Client: The target is a YdhG-like domain-containing protein from Alphaproteobacteria.

Target sequence: MVQSKAADVDTFLADADPARRPWLEKLRQMVRTNLPGHVEGMQWGMPVYSVDGKAIIAFASQKQYVSIYLTGVTIPPQHEEAWSKLDHGKGCVRFRKAEKIEFDLLAAILRDGVKA

Starting minibinder: QSLPEVLNQVEFLIAQEDDLIESIEDELELSKEDKEANKSVYGETAKRLKEIKKLAKELEKIIKEVEGADDETAIKLMREYIEKFEKFIKENQ

Predicted complex (target, then binder):
Amino acid sequence: MVQSKAADVDTFLADADPARRPWLEKLRQMVRTNLPGHVEGMQWGMPVYSVDGKAIIAFASQKQYVSIYLTGVTIPPQHEEAWSKLDHGKGCVRFRKAEKIEFDLLAAILRDGVKA
Amino acid sequence: QSLPEVLNQVEFLIAQEDDLIESIEDELELSKEDKEANKSVYGETAKRLKEIKKLAKELEKIIKEVEGADDETAIKLMREYIEKFEKFIKENQ
């Protein structure tokens, strides 16, 4: 179980597994580009992105996979089939290989699916 | 803190709780591949799994009580959920 003690996302990324770091950096940039009005911070041991005080998306580097939490997003109907093929749980999607993170799909889900 | 704000936090932590159980189960499965070399890791991971599952059961009872509560009581119960979960995370870093 991996919960970061980093105080900010820059430190979280500096502390990350070097093999995953480029992909986590790309994930950070994807979120920031596609979530206008966001506030970036560390909460519950991970990067969390909020809009108007509501957590929308977060990510964590687990031992065996990268977790992306999407509790502030409703999966748009046009993305449901692609989403269904991913390893997902309750408001979470997992990627065992960080290079296989579906950046374009997740960006589209963010643009289209943030809950009001 | 308003009800929508605390609910957003609880919903996030429910998703994290489910994923953490998955993550710990994954660690436990991997430690079985060489039990002699991983004996200590297996034991510690199994203890953490039991602890998070017990916590999850306690937290589920709190959420069930929220369903029947007025706003003030619901906020109090959800803050209790958050506090218990955060304590678990801190103790298991």
């Amino acid at each position: 179980m991996v919960q970061s003690k980093a105080a900010d996302v820059d430190t979280f990324l500096a502390d990350a597994d070097p093999a995953r770091r480029p992909w986590l950096e790309k994930l950070r940039q994807m979120v920031r580009t596609n979530l206008p009005g966001h506030v970036e911070g560390m909460q519950w041991g991970m990067p969390v992105y909020s809009v108007d005080g509501k957590a929308i998306i977060a990510f964590a580097s687990q031992k065996q996979y990268v977790s992306i939490y999407l509790t502030g997003v409703t999966i748009p109907p046009q993305h449901e089939e692609a989403w269904s093929k991913l390893d997902h749980g309750k408001g979470c999607v997992r990627f065992r290989k960080a290079e296989k993170i579906e950046f374009d799909l997740l960006a589209a889900i963010l643009r289209d699916g943030v809950k009001a | 803190q308003s009800l929508p704000e605390v609910l957003n936090q609880v919903e996030f932590l429910i998703a994290q709780e489910d994923d953490l159980i998955e993550s710990i189960e994954d660690e436990l499965e991997l430690s079985k591949e060489d039990k002699e070399a991983n004996k200590s890791v297996y034991g510690e991971t199994a203890k953490r799994l039991k602890e998070i599952k017990k916590l999850a059961k306690e937290l589920e009872k709190i959420i069930k009580e929220v369903e029947g509560a007025d706003d003030e009581t619901a906020i109090k119960l959800m803050r209790e959920y958050i506090e218990k979960f955060e304590k678990f995370i801190k103790e298991n870093q």

Consultant: Every structure and outcome here reflects a computed view of the interface, not a laboratory measurement.

Client: The first trial changes Ile89 to Gln in the binder's third helix, where it rests against the target's Gln3. Is affinity likely to be gained or lost?

Consultant: Likely neither. Gln89 keeps that contact, which apparently doesn't need a hydrophobic side chain. The starting design stays.

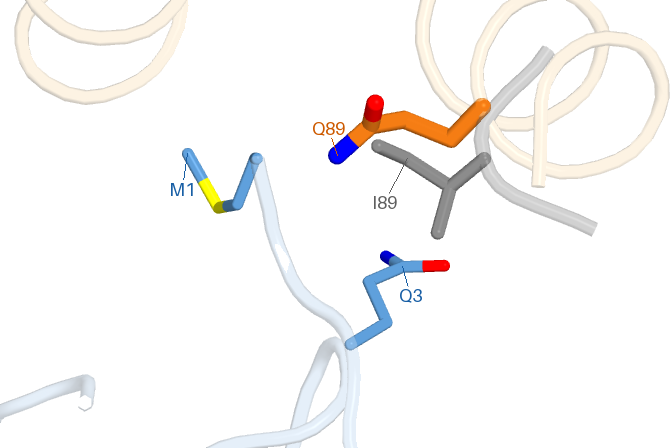
Ile89 to Gln beside the target's Met1 and Gln3, with the old side chain gray, the new one orange and target residues blue. Each close-up shows one of several predicted models, with close polar atoms joined by dashes; the description keeps to bonds found in a majority of the models.

Client: Ile24, in the first helix, has no consistent contact with the target. With Ile24 to Val, does the binder hold on as well?

Consultant: Yes, just as well in the prediction. Valine makes no lasting contact either, so trimming a carbon probably matters little. Ile24 stays.

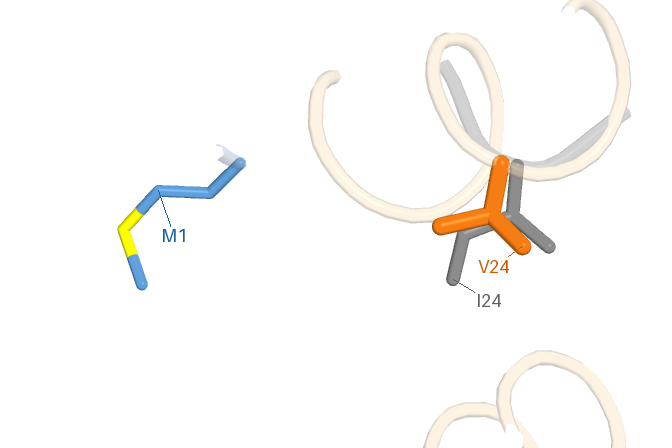
Ile24 to Val, with the target's Met1.

Client: Farther along that helix, Leu30 leans on the target's Gln64. Which way does Leu30 to Phe shift affinity?

Consultant: Neither way, by the prediction. The ring gives up the Gln64 contact, which suggests that it contributes little. The change isn't kept.

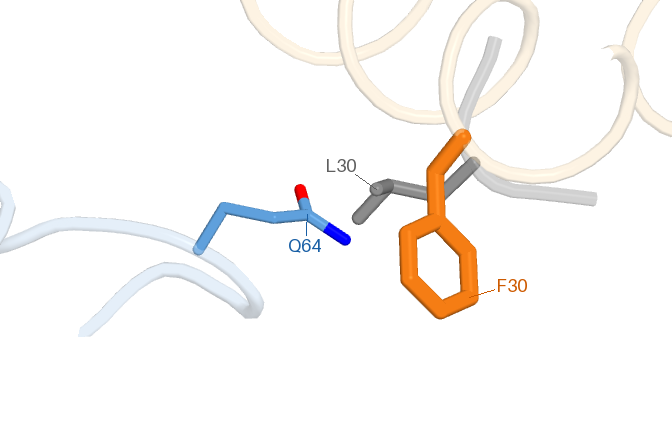
Leu30 to Phe, with the target's Gln64.

Client: Glu86, in the third helix, only grazes the target's Trp44. Would Glu86 to Phe gain or lose affinity?

Consultant: Predicted affinity holds, so Glu86 stays. The new ring lies against Trp44, but the binder's Leu13 loses that tryptophan and its Asp19 loses a hydrogen bond to the target's Gln62. Gains and losses may cancel.

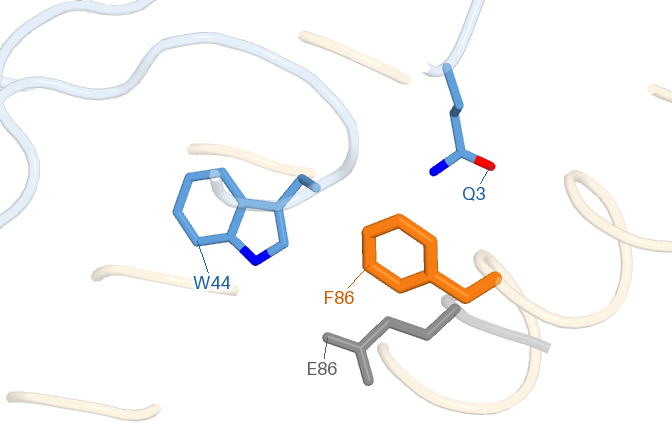
Glu86 to Phe, with the target's Gln3 and Trp44.

Client: Asp26, in the first helix, touches the target's Gln64 and forms a salt bridge with its Arg96. Does the grip survive Asp26 to Asn?

Consultant: Yes, it is modelled as about equal. Asparagine loses Gln64 but hydrogen-bonds to Arg96, so a neutral polar partner seems sufficient. Asp26 remains.

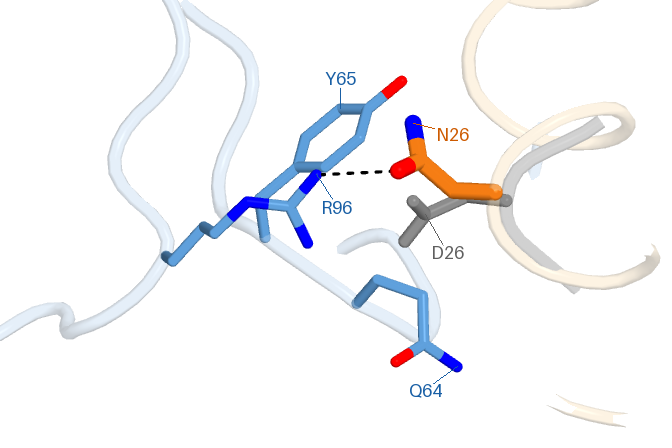
Asp26 to Asn, with the target's Gln64, Tyr65 and Arg96.

Client: Asp19, in the middle of the first helix, hydrogen-bonds to the target's Gln62, Tyr65, Ser67 and Tyr69, touches Cys92 and forms a salt bridge with Arg94. Where does Asp19 to Tyr take affinity?

Consultant: Downward, in the prediction. The binder shifts, and the tyrosine merely brushes the target's Tyr69. A bulky neutral ring probably can't replace a compact carboxylate among these polar groups. Asp19 stays.

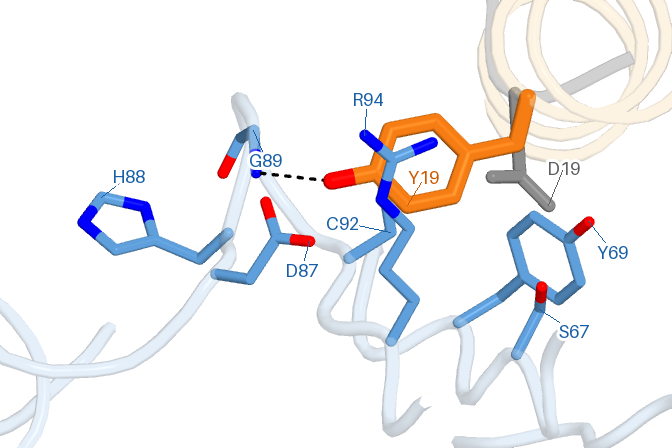
Asp19 to Tyr, with target residues including Ser67, Tyr69, Cys92 and Arg94.

Client: Phe12, also in the first helix, sits against the target's Trp44, Ala58 and Tyr69. Is Phe12 to Lys a gain or a loss?

Consultant: A large predicted loss, and it is dropped. No reliable bound arrangement emerges, so there are no new contacts to describe. A flexible, charged chain is probably a poor match for this hydrophobic patch.

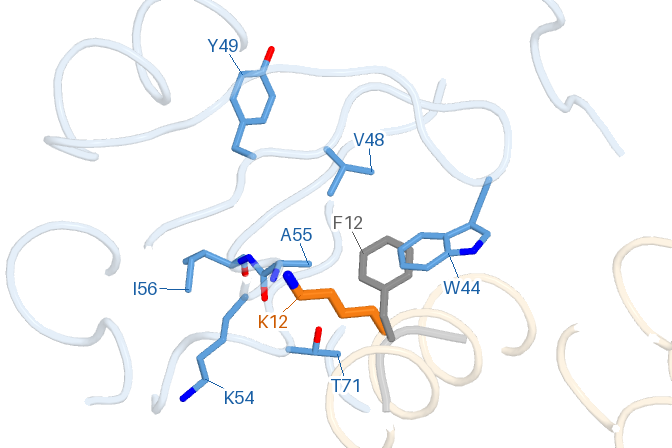
Phe12 to Lys laid onto the earlier design's pose, with target residues including Trp44, Val48 and Ala55.

Client: Its neighbor Leu13 also touches the target's Trp44. Does the binder hold as well with Leu13 to Asn?

Consultant: Yes, the predicted hold is about the same. Asparagine hardly reaches Trp44, so leucine's packing looks dispensable. The starting design is still the best design so far.

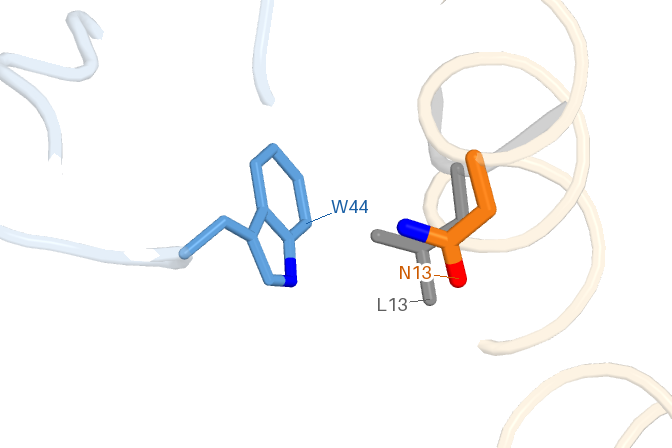
Leu13 to Asn, with the target's Trp44.

Client: Thr45, in the second helix, makes no regular contact with the target. In which direction does Thr45 to Asp move affinity?

Consultant: Upward; affinity likely rises, and this becomes the best design so far. Asp45 has no regular contact either. Elsewhere, the binder's Gln16 gains a hydrogen bond to the backbone of the target's Trp44, and its Leu20 and Gln93 reach the target's Gln3, while its Glu27 loses a salt bridge to the target's Lys63. The effect may be indirect; the contacts don't establish a cause.

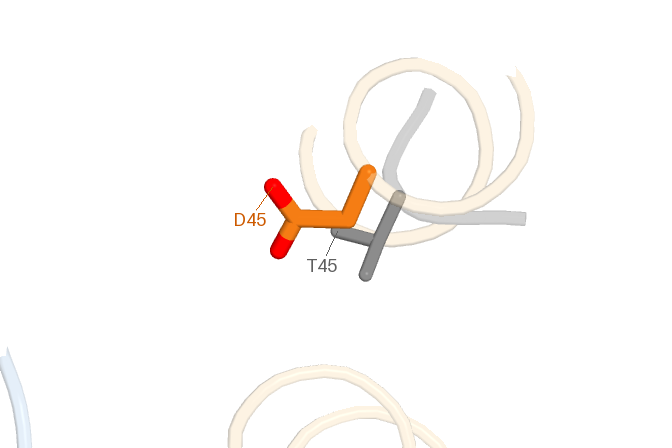
Thr45 to Asp, with no target residue close enough to draw.

Client: With Asp45 in place, Asp19 still has its hydrogen bonds and its salt bridge to the target's Arg94. Does Asp19 to Tyr gain or lose affinity in this setting?

Consultant: It is predicted to lose a great deal, with no dependable placement on the target. As before, the likely trouble is a large ring displacing a closely coordinated carboxylate. Asp19 stays.

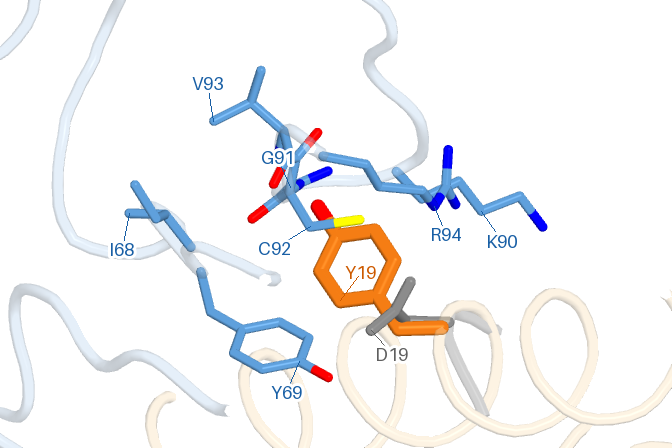
Asp19 to Tyr laid onto the earlier design's pose, with target residues including Tyr69, Cys92 and Arg94.

Client: Glu11, in the first helix, just skims the target's Thr71. Is the hold as good after Glu11 to Thr?

Consultant: Yes, about as good in the prediction. Threonine settles against Thr71, but this small contact seems to add little, and it isn't carried forward.

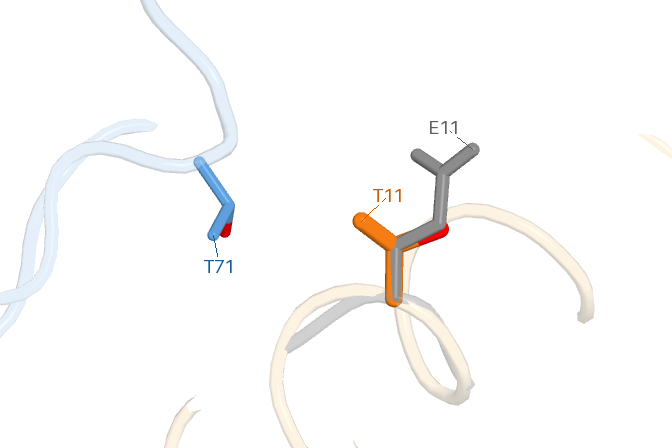
Glu11 to Thr, with the target's Thr71.

Client: Glu27, in the same helix, hydrogen-bonds to the backbone of the target's Met1 and touches its Lys63. Which way does Glu27 to Trp push affinity?

Consultant: Downward; affinity likely drops, so Glu27 stays. Tryptophan finds no stable contact, and the binder's Asp19 loses some of its hydrogen bonding. The glutamate probably helps secure the target's N-terminus, which a ring cannot do in the same way.

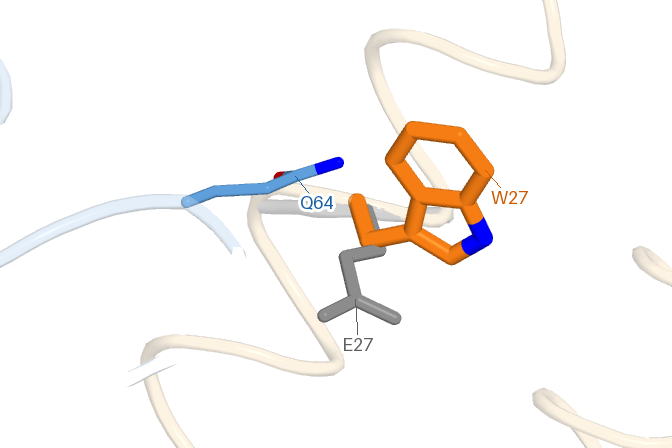
Glu27 to Trp, with the old binder laid onto the new pose and the target's Gln64 shown.

Client: Back to Asp19, with its hydrogen bonds and its salt bridge to the target's Arg94. Is Asp19 to Ser likely to gain or lose?

Consultant: Likely to lose affinity, and it isn't kept. Of the former target partners, serine retains only Tyr69. The binder's Glu22 picks up a salt bridge to Arg94, apparently without compensating. Since small and large replacements both fall short, the site seems to want the carboxylate itself.

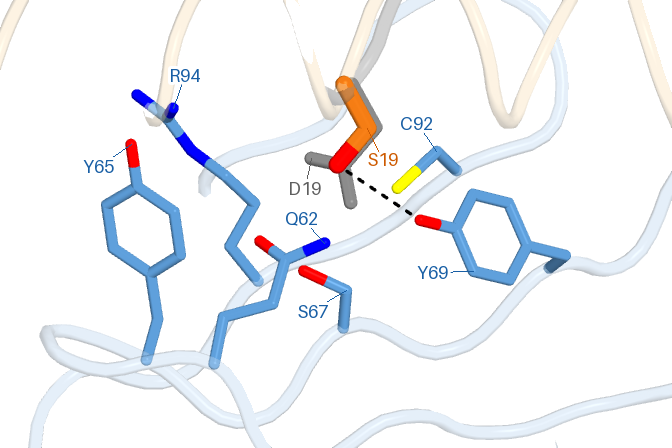
Asp19 to Ser, with target residues including Gln62, Ser67, Tyr69 and Arg94.

Client: Asp26 still meets the target's Gln64 and Arg96. Does the binder hold on as well with Asp26 to Pro?

Consultant: No, it is predicted to hold less well. Proline keeps neither contact. Asparagine was tolerated, so lost charge alone is an unlikely explanation; proline also cannot hydrogen-bond to Arg96 and may distort the helix. Asp26 stays.

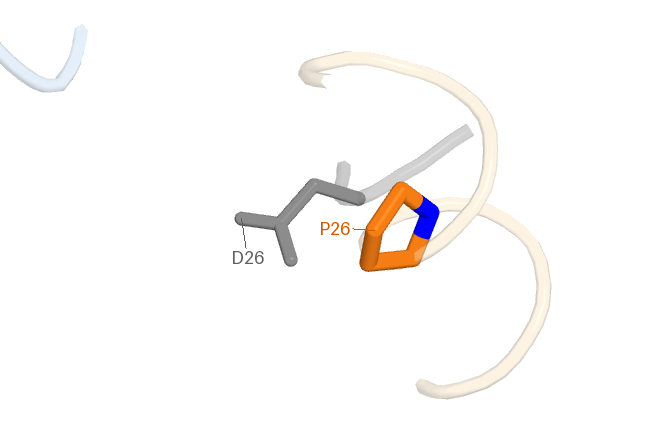
Asp26 to Pro, with the old binder laid onto the new pose and no target residue near enough to draw.

Client: In the best design so far, Ile89 touches the target's Gln3 and Trp44. Where does Ile89 to Phe send affinity?

Consultant: Downward, as modelled, so Ile89 remains. The ring keeps both contacts and adds the target's Gly45, but the binder's Leu20 and Gln93 lose Gln3, and its Glu86 loses Trp44. Given that glutamine was tolerated earlier, the ring's bulk may be crowding out other contacts.

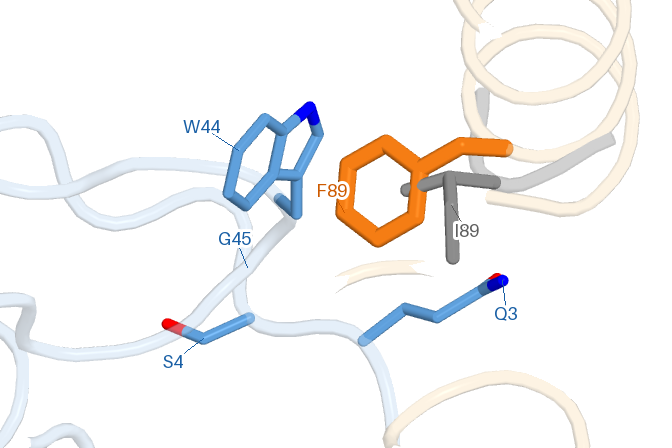
Ile89 to Phe, with the target's Gln3, Ser4, Trp44 and Gly45.

Client: Phe12 now nestles among the target's Trp44, Ala55, Ile56, Ile57, Ala58, Tyr69 and Thr71. Does Phe12 to Tyr gain or lose affinity?

Consultant: It likely loses affinity and is set aside. Tyrosine keeps Trp44, Tyr69 and Thr71 but loses the stretch from Ala55 to Ala58. Together with the lysine result, this suggests a snug, nonpolar pocket that accommodates even an added hydroxyl poorly.

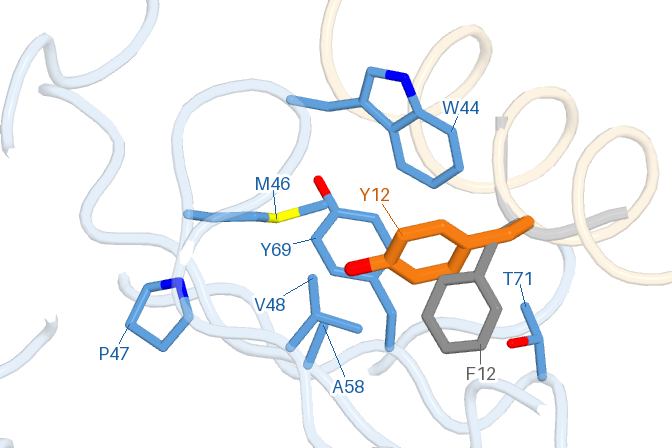
Phe12 to Tyr, with target residues including Trp44, Ala58, Tyr69 and Thr71.

Client: Leu20, in the first helix, lies against the target's Met1 and Gln3. Is the grip as good with Leu20 to Lys?

Consultant: Yes, predicted to be just as good. Lysine still touches Met1 and hydrogen-bonds to Gln3, so its long chain and polar tip seem an adequate substitute. With no clear gain, Leu20 stays.

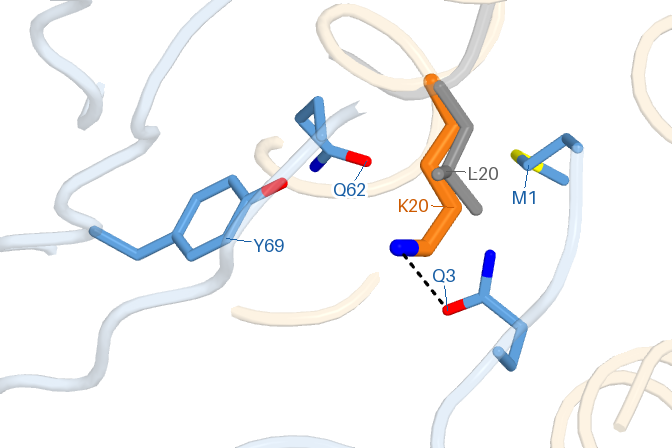
Leu20 to Lys, with the target's Met1, Gln3, Gln62 and Tyr69.

Client: Leu13 still rests on the target's Trp44. In which direction does Leu13 to Glu shift affinity?

Consultant: Neither; affinity is likely unchanged. Glutamate touches Trp44 and hydrogen-bonds to it, while the binder's Gln16 loses its bond to that residue's backbone. As with asparagine, the position seems tolerant of polar groups. Leu13 stays.

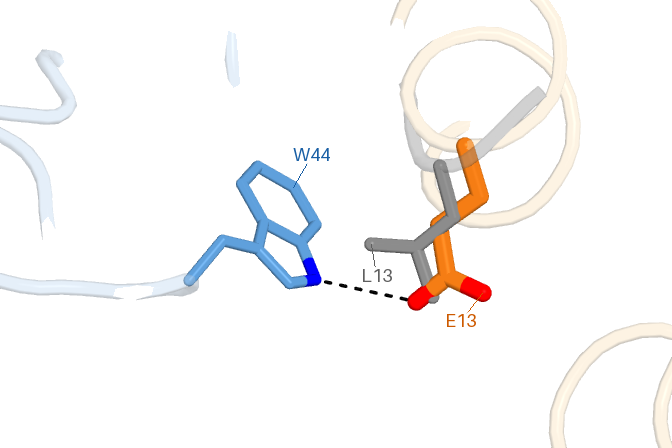
Leu13 to Glu, with the target's Trp44.

Client: Gln16, in the first helix, hydrogen-bonds to the backbone of the target's Trp44 and touches its Met46 and Tyr69. Is Gln16 to Arg likely to gain or lose affinity?

Consultant: Likely to gain affinity, and it is kept. Arginine preserves those contacts, lies against Trp44 and adds hydrogen bonds to the target's Gln3 and Tyr69. The binder's Asp45 and Arg48 also now hydrogen-bond to the backbone of the target's Met1. Arginine's reach and multiple donors probably help link the target's N-terminal segment with its aromatic patch.

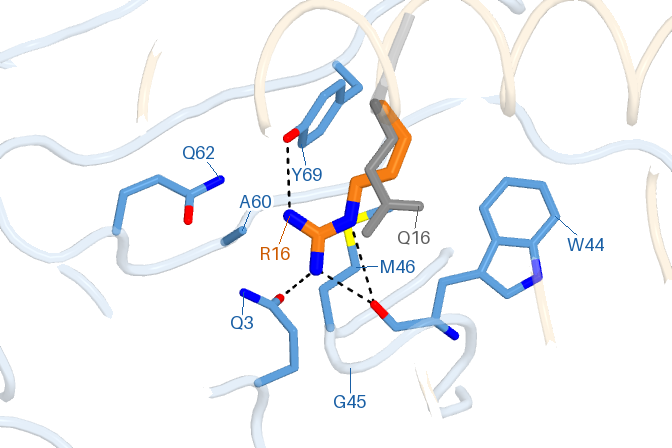
Gln16 to Arg, with target residues including Gln3, Trp44, Met46 and Tyr69.

Client: Which design comes out best overall?

Consultant: The one carrying Thr45 to Asp and Gln16 to Arg. It is predicted to bind far better than the start, and its modelled interface is a confident one.

Final sequence: QSLPEVLNQVEFLIAREDDLIESIEDELELSKEDKEANKSVYGEDAKRLKEIKKLAKELEKIIKEVEGADDETAIKLMREYIEKFEKFIKENQ

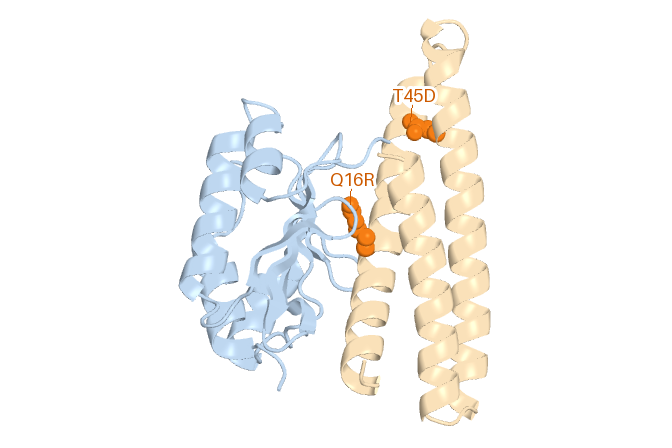
The whole final complex, with the target pale blue, the binder pale orange and the side chains that differ from the start as orange spheres.

Client: So what does this target want from a binder?

Consultant: The predictions favor an interface carried mainly by the first helix. Position 12 wants phenylalanine, a nonpolar ring for the pocket around the target's Trp44, Ala58 and Tyr69. Position 19 wants aspartate, to meet the target's Gln62, Tyr65, Ser67, Tyr69 and Arg94. Between them, arginine at 16 is favored for combining packing with hydrogen bonds. Glutamate suits 27, beside the target's N-terminus, and either aspartate or asparagine suits 26, facing its Arg96. In the second helix, aspartate at 45 is favored, though the reason is uncertain.

Binder positions 11, 13, 20, 24, 30 and 86 tolerate the replacements tried, without a predicted benefit. The predictions argue against charge or a hydroxyl at 12, giving up the carboxylate at 19, proline at 26, and bulky rings at 27 or 89, even where a ring adds a contact of its own.